Our target was a DUF5063 domain-containing protein from the Erythrobacter/Porphyrobacter group: MNEHRTRIESAIHRYLSHFQPDNISSDLRDVAVSLDGLVQVYFETPDVEPLSENPTEAPGIDEAAFSRNAARFFEGDDVIWLVDSKGGHDQDPVCTFATSELAEIANDLTKVLWEFKNGAEADAIWEFRFGYQSHWGDHLHRVRHYLHGLAAW

We began with this 91-residue minibinder: SSEYMEALGALAAKLLVAAIEYEESGDREAAREELEEIFEDFLEENPDWEGAKDLMEDYIEEILDSPDPTAKVKENLAELKEWILENLLGQ

Structure prediction before any mutation:
Amino acid sequence: MNEHRTRIESAIHRYLSHFQPDNISSDLRDVAVSLDGLVQVYFETPDVEPLSENPTEAPGIDEAAFSRNAARFFEGDDVIWLVDSKGGHDQDPVCTFATSELAEIANDLTKVLWEFKNGAEADAIWEFRFGYQSHWGDHLHRVRHYLHGLAAW
Amino acid sequence: SSEYMEALGALAAKLLVAAIEYEESGDREAAREELEEIFEDFLEENPDWEGAKDLMEDYIEEILDSPDPTAKVKENLAELKEWILENLLGQ
């Protein structure tokens, strides 16, 4: 349990560190690697039973401040074209934005950190895992594919 | 994301397709009519965005006058993202 908490918190902090206003050294490759680290930690983390039936809603990020900090990676163009892989060839075109996808991930993971500090460890681990399955994982895979094409490897 | 960023994504797709079509046809009047329809339909579906109407009207002329309409649309989308952050998410 403590080992998995430490791994989760470390992976989250590594991801969030790229978007601190005073971070001038991170590049798109660093962002992509930290996303890969989150996925790895998810698959290494065993399932747990939550302790709370109705957890208190944790505060999220300042989305405006985060999005402005994240925008520096994209030079004013962060449009991602989306295809619903289960849709038909008649699906309407849809876009999203890399800064929005990064913010969705950061928002969920900030709430996980808050729950480690203020709630039960099992609930925080459960939220980390459930979020990958149902929310921040989808956003991660959208933006990770985009970053693969954009970053210099 | 918030429903506002999802709405912007749908708008973005329509505007980019329209800009590409305008680049290919050169038909300014057809492009104007399509852009007007896109923004009118969007505002009807998204009444919270009424405060951006004047920006959207300016964007039509900017896109039509641009030597690179697709790049102009991307600039307009960046401005709308900022508008959302300041006017809809700051509430």

Nothing here was measured; structures and binding effects alike are computational predictions.

Let's look at the site. The binder's first helix lay across a hydrophobic patch, with Leu8 against target Phe97, and Ala13 and Leu16 against target Trp81. Its Gly9 made a backbone-to-backbone hydrogen bond with target Cys95. From the fourth helix, Lys74, Lys81 and Glu82 formed salt bridges with target Asp77, Asp78 and Arg68, respectively. Each design was built on and compared with the best so far, our baseline.

## Design 1: L16S, K81L

According to the structural model, L16S with K81L greatly decreased binding. The binder could no longer be placed reliably. Serine presumably covered target Trp81 poorly, and leucine could not replace lysine's salt bridge to target Asp78, so either edit could have been responsible.

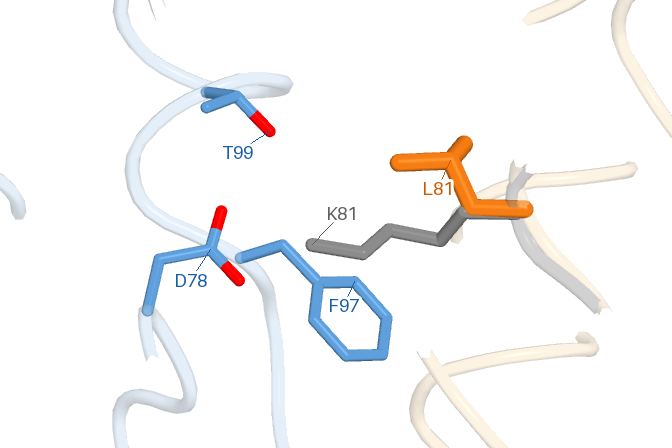
K81L superimposed on the baseline pose, with the old side chain gray, the new one orange, and target Asp78, Phe97 and Thr99 blue. Dashes in these pictures mark polar contacts in a single prediction; a bond that most other predictions lack is treated as absent in the text.

## Design 2: K74R, E82K

Under K74R and E82K, predicted binding was essentially unaffected, and the baseline stayed. Arginine kept the positive charge and the salt bridge to target Asp77. The bridge to target Arg68 and the backbone bond to target Cys95 disappeared, though new contacts, including binder Met5 with target Phe97, may have compensated.

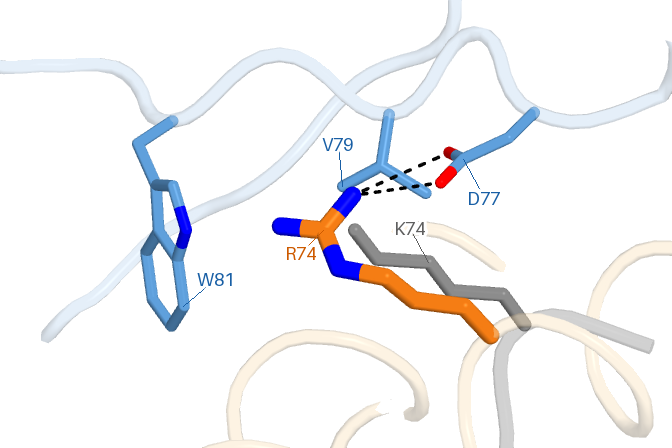
K74R beside target Asp77, Val79 and Trp81.

## Design 3: A13R, E86R

As a result of A13R and E86R, predicted affinity fell sharply. No dependable pose emerged. Binder Ala13 had nestled against target Trp81, Pro93 and Val94, whereas binder Glu86 only grazed target Arg68. A long, charged side chain in the hydrophobic patch seemed the likelier problem.

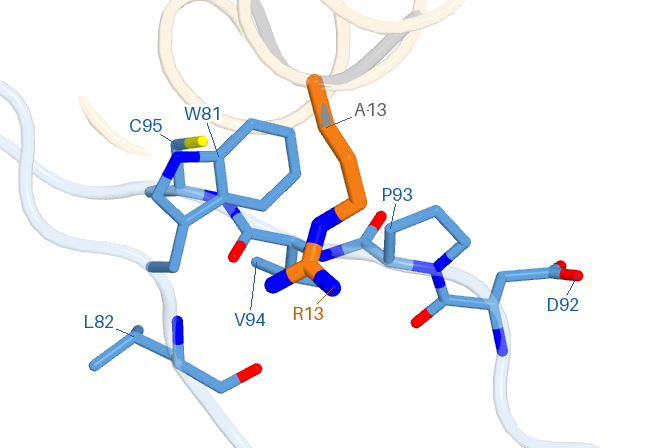
A13R superimposed on the baseline pose, near target Trp81, Pro93 and Val94.

## Design 4: A13L, A78G, K81E

The A13L, A78G and K81E variant lost predicted affinity. The new glutamate hydrogen-bonded to target Thr99, but put a negative charge beside target Asp78, probably turning attraction into repulsion. Leucine lost alanine's contact with target Val94, and the bonds to target Cys95 and Arg68 also went. Glycine may have loosened the fourth helix too.

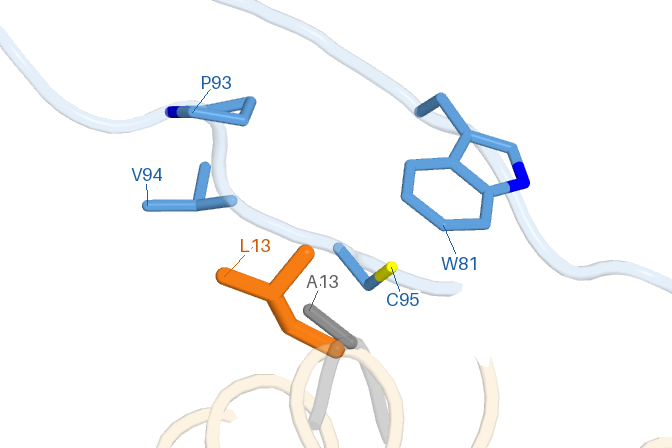
A13L with target Trp81, Pro93, Val94 and Cys95.

## Design 5: L77K, L85F

The computed effect of L77K and L85F on affinity was strongly detrimental. Phenylalanine reached beyond target Ala64 to Glu63 and Ser67. Meanwhile, binder Lys77 took over target Asp78 and Phe97 from binder Lys81, and the backbone bond to target Cys95 vanished. The new contacts apparently came at the expense of a better arrangement.

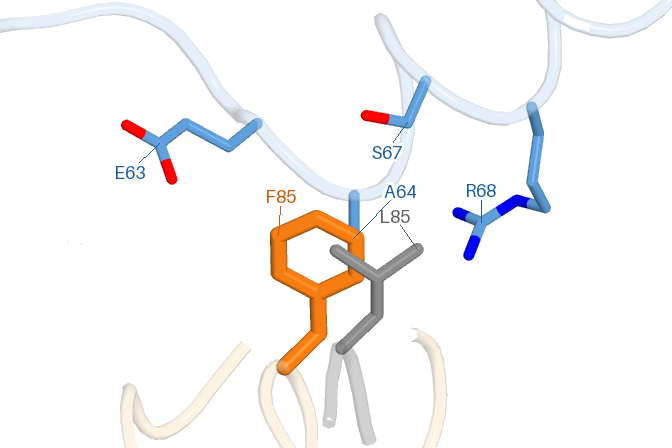
L85F facing target Glu63, Ala64, Ser67 and Arg68.

## Design 6: S1G, L8A, A13M

In the model, S1G, L8A and A13M weakened binding considerably. Glycine gave up only marginal contacts. Alanine still met target Phe97, though with less hydrophobic surface to offer, and methionine exchanged target Val94 for Cys95. These modest contact changes did not explain so large a loss.

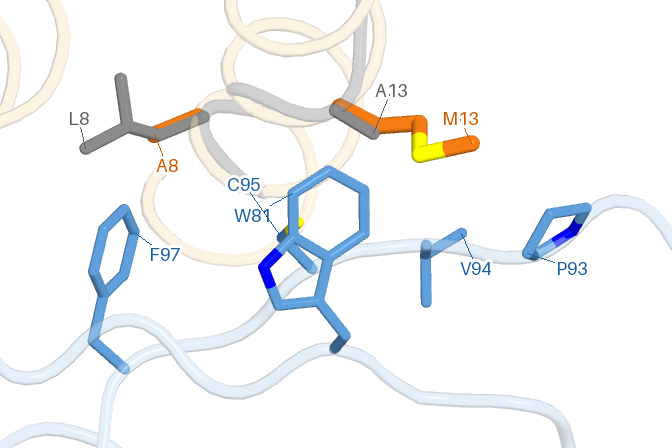
A13M and L8A with target Trp81, Pro93, Cys95 and Phe97.

## Design 7: A13Y, L16F

Under A13Y and L16F, modelled binding was worse. Notice that both rings kept their predecessors' partners, and phenylalanine even added target Cys95. The contacts gave no clear reason, although the extra bulk may have fitted awkwardly around target Trp81.

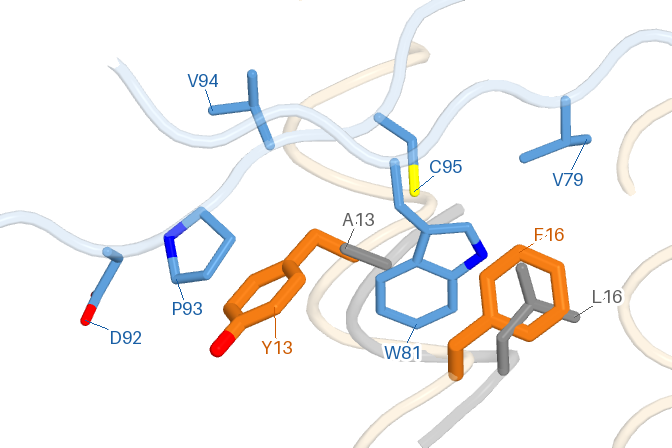
A13Y and L16F near target Trp81, Pro93, Val94 and Cys95.

## Design 8: G9D, K81N

With G9D and K81N, expected affinity dropped steeply. The binder's placement became uncertain. Glycine had let the first helix approach the backbone of target Cys95, where aspartate would add both bulk and charge. Asparagine, being neutral, could not form a salt bridge with target Asp78.

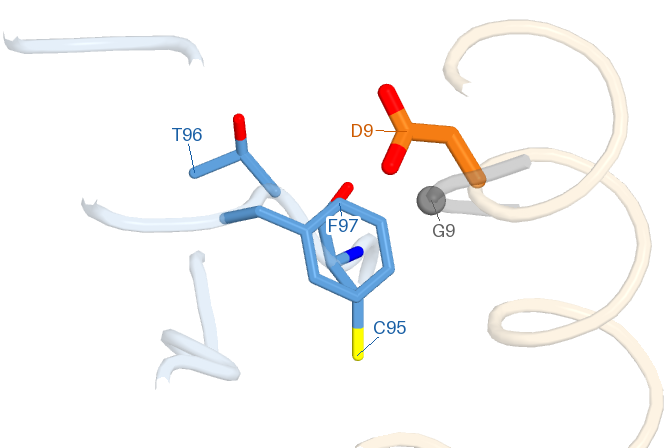
G9D beside target Cys95, Thr96 and Phe97.

## Design 9: K74Y, K81F

The K74Y and K81F variant lost much of its predicted affinity. The model found no convincing way to seat it. Both lysines had paired with the target's acidic loop at Asp77 and Asp78, and uncharged aromatic rings were apparently poor substitutes.

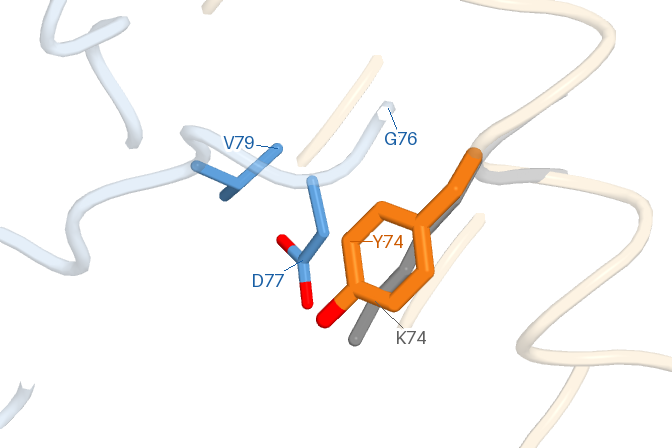
K74Y near target Gly76, Asp77 and Val79.

## Design 10: A10V, L85A

The predicted effect of A10V and L85A on affinity was beneficial, and both were carried into a new baseline. Valine only brushed target Val94 and Cys95, while alanine touched target Ala64 less than leucine had. Elsewhere, however, binder Met5 and Ala12 settled against target Phe97. Perhaps the pair let the first helix sit more snugly, but we could not credit either edit alone.

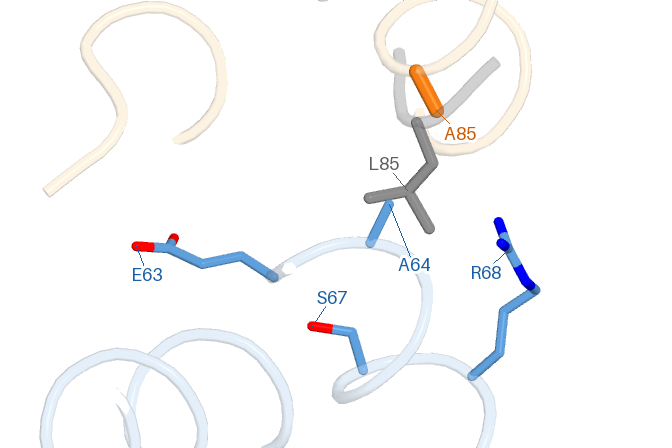
L85A facing target Glu63, Ala64, Ser67 and Arg68.

## Design 11: L8F, A13T, L16A

According to the model, L8F, A13T and L16A greatly reduced binding. Without a trustworthy pose, we had only the old contacts to go on. The edits put a ring where leucine had met target Phe97, added a branched, polar side chain near target Trp81, and shortened the leucine that had covered target Val79 and Trp81.

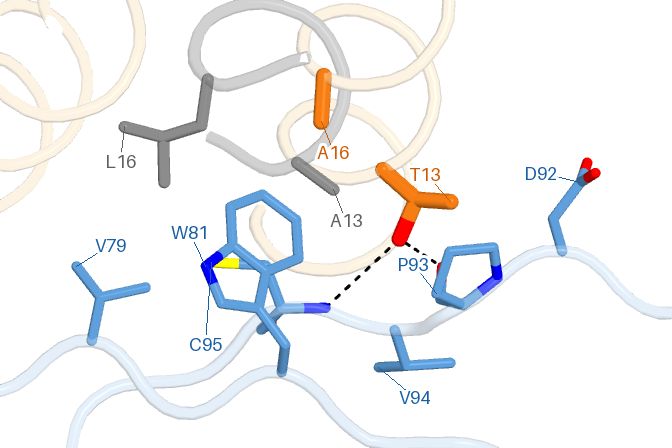
A13T and L16A with target Val79, Trp81, Pro93 and Val94.

## Design 12: S1Y, L77M, Q91E

Under S1Y, L77M and Q91E, computed binding was about the same, so none was kept. Tyrosine traded a backbone hydrogen bond to target Glu104 for contact with target Glu63 and Ser100, while binder Ser2 picked up a bond to that same Glu104. Methionine skimmed target Phe97, and glutamate sat near the like-charged target Asp62. Small gains and costs may have cancelled.

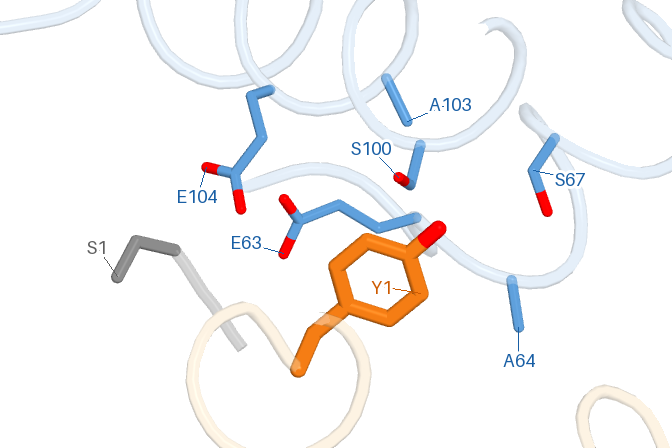
S1Y near target Glu63, Ser100 and Glu104, with the old binder superimposed on the new pose.

## Design 13: L8F, V17L

As a result of L8F and V17L, modelled affinity decreased markedly. The new leucine reached target Pro93 as well as Trp81. Phenylalanine stayed against target Phe97, but binder Met5 and Lys81 lost that ring as binder Leu77 gained it. This suggested crowding around target Phe97, though neither edit was tested alone.

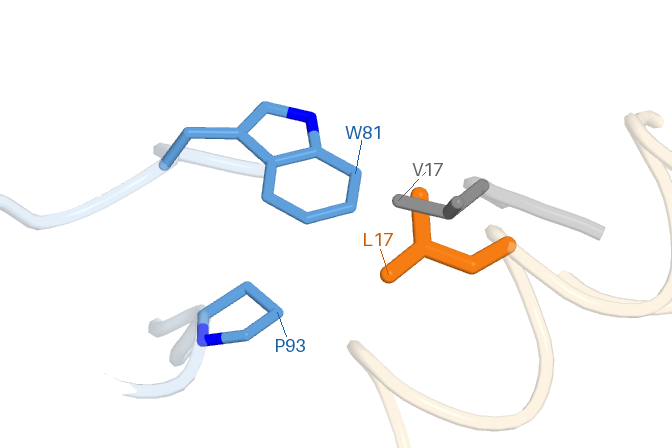
V17L beside target Trp81 and Pro93.

## Design 14: G9M, A85M

The G9M and A85M variant was predicted to lose affinity. Binder Met9 lay against target Thr96 and Phe97 but lacked glycine's backbone bond, and binder Ala13 lost target Val94. Binder Met85 spread over target Ala64, Ser67 and Arg68. The larger side chains may have propped the helices away from their earlier seating.

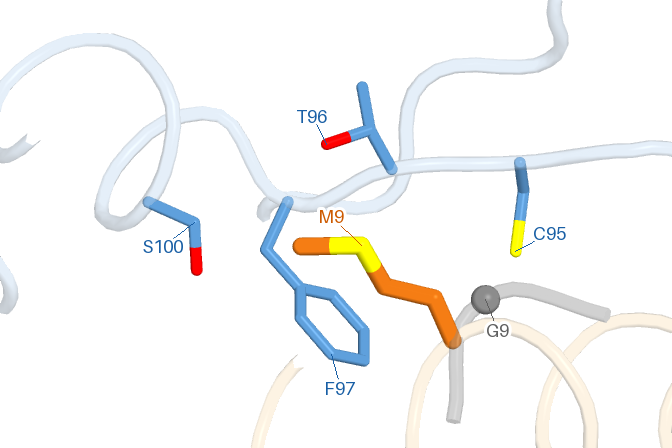
G9M with target Cys95, Thr96, Phe97 and Ser100.

## Design 15: V10I, L16R, Q91N

The expected effect of V10I, L16R and Q91N on affinity was severely detrimental. No reliable complex emerged. Binder positions 10 and 91 had been peripheral, so suspicion fell on arginine, which brought a charge to where leucine had rested on target Val79 and Trp81.

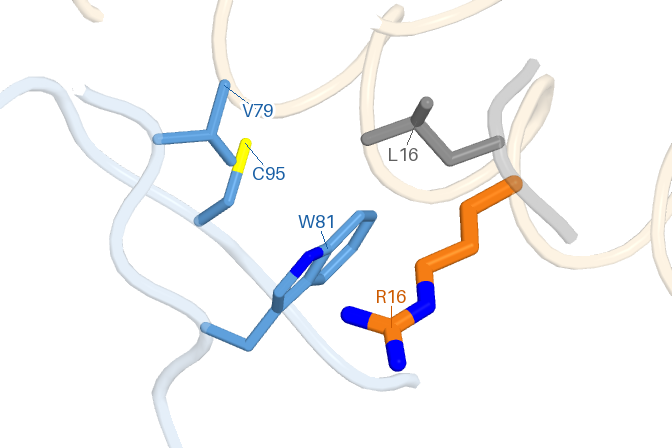
L16R near target Val79, Trp81 and Cys95.

## Design 16: S2N, V17I, G90P

In the structural model, S2N, V17I and G90P increased binding, and all three joined the baseline. Isoleucine, one carbon larger than valine, kept target Trp81 and reached Pro93. Binder Asn2 hydrogen-bonded to target Glu104 through its backbone, while binder Pro90 made no lasting contact. Fuller hydrophobic coverage may have helped, but leucine had reached the same partners in design 13, so that contact alone did not guarantee a gain.

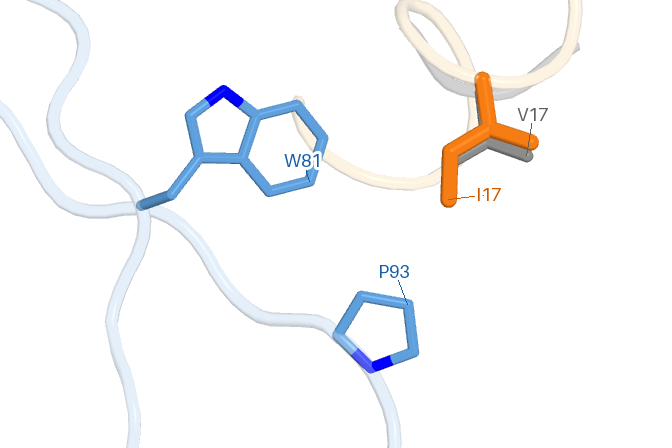
V17I beside target Trp81 and Pro93.

## Design 17: S66A, E86D

Under S66A and E86D, predicted binding was roughly unchanged, and neither was carried forward. That fitted their positions, since neither binder residue consistently touched the target before or after.

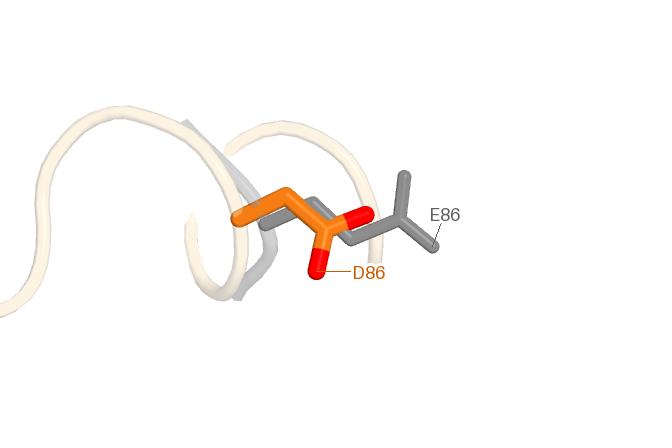
E86D, with no target residue near enough to show.

## The overall picture

The best was design 16, predicted to bind far better than the start and carrying S2N, A10V, V17I, L85A and G90P: SNEYMEALGVLAAKLLIAAIEYEESGDREAAREELEEIFEDFLEENPDWEGAKDLMEDYIEEILDSPDPTAKVKENLAELKEWIAENLLPQ

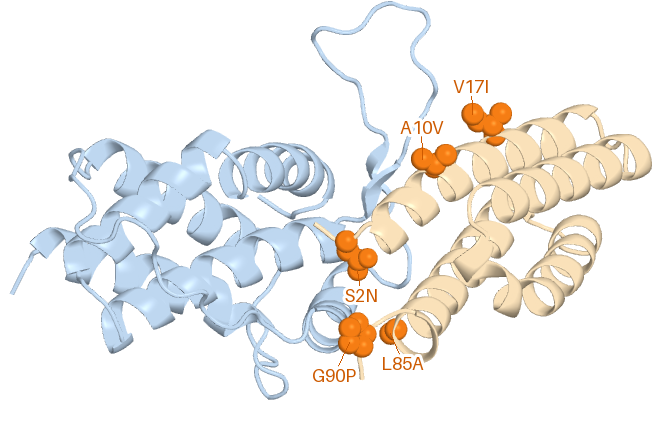
The final complex, with the target pale blue, the binder pale orange, and side chains that differ from the start as orange spheres.

So what does this target want? Because edits always came in groups, the lessons for single positions are inferences. The predictions favored a close-fitting hydrophobic first helix, with binder Met5, Leu8 and Ala12 around target Phe97, and binder Leu16 and Ile17 over target Trp81. Between them, they favored small residues: binder Gly9 against the backbone of target Cys95, and binder Ala13 against target Trp81, Pro93 and Val94. Every design that altered binder position 8, 9, 13 or 16 fared worse.

On the fourth helix, they favored positive charge facing the target's acidic loop: lysine or arginine at binder position 74 for target Asp77, and lysine at 81 for target Asp78 and Phe97. Binder Glu82's bridge to target Arg68 looked more dispensable, and a small residue appeared to suit binder position 85. The predictions argued against bulk or charge at binder positions 9 and 13, against replacing the leucines at 8 and 16, and against giving up the positive charge at 81.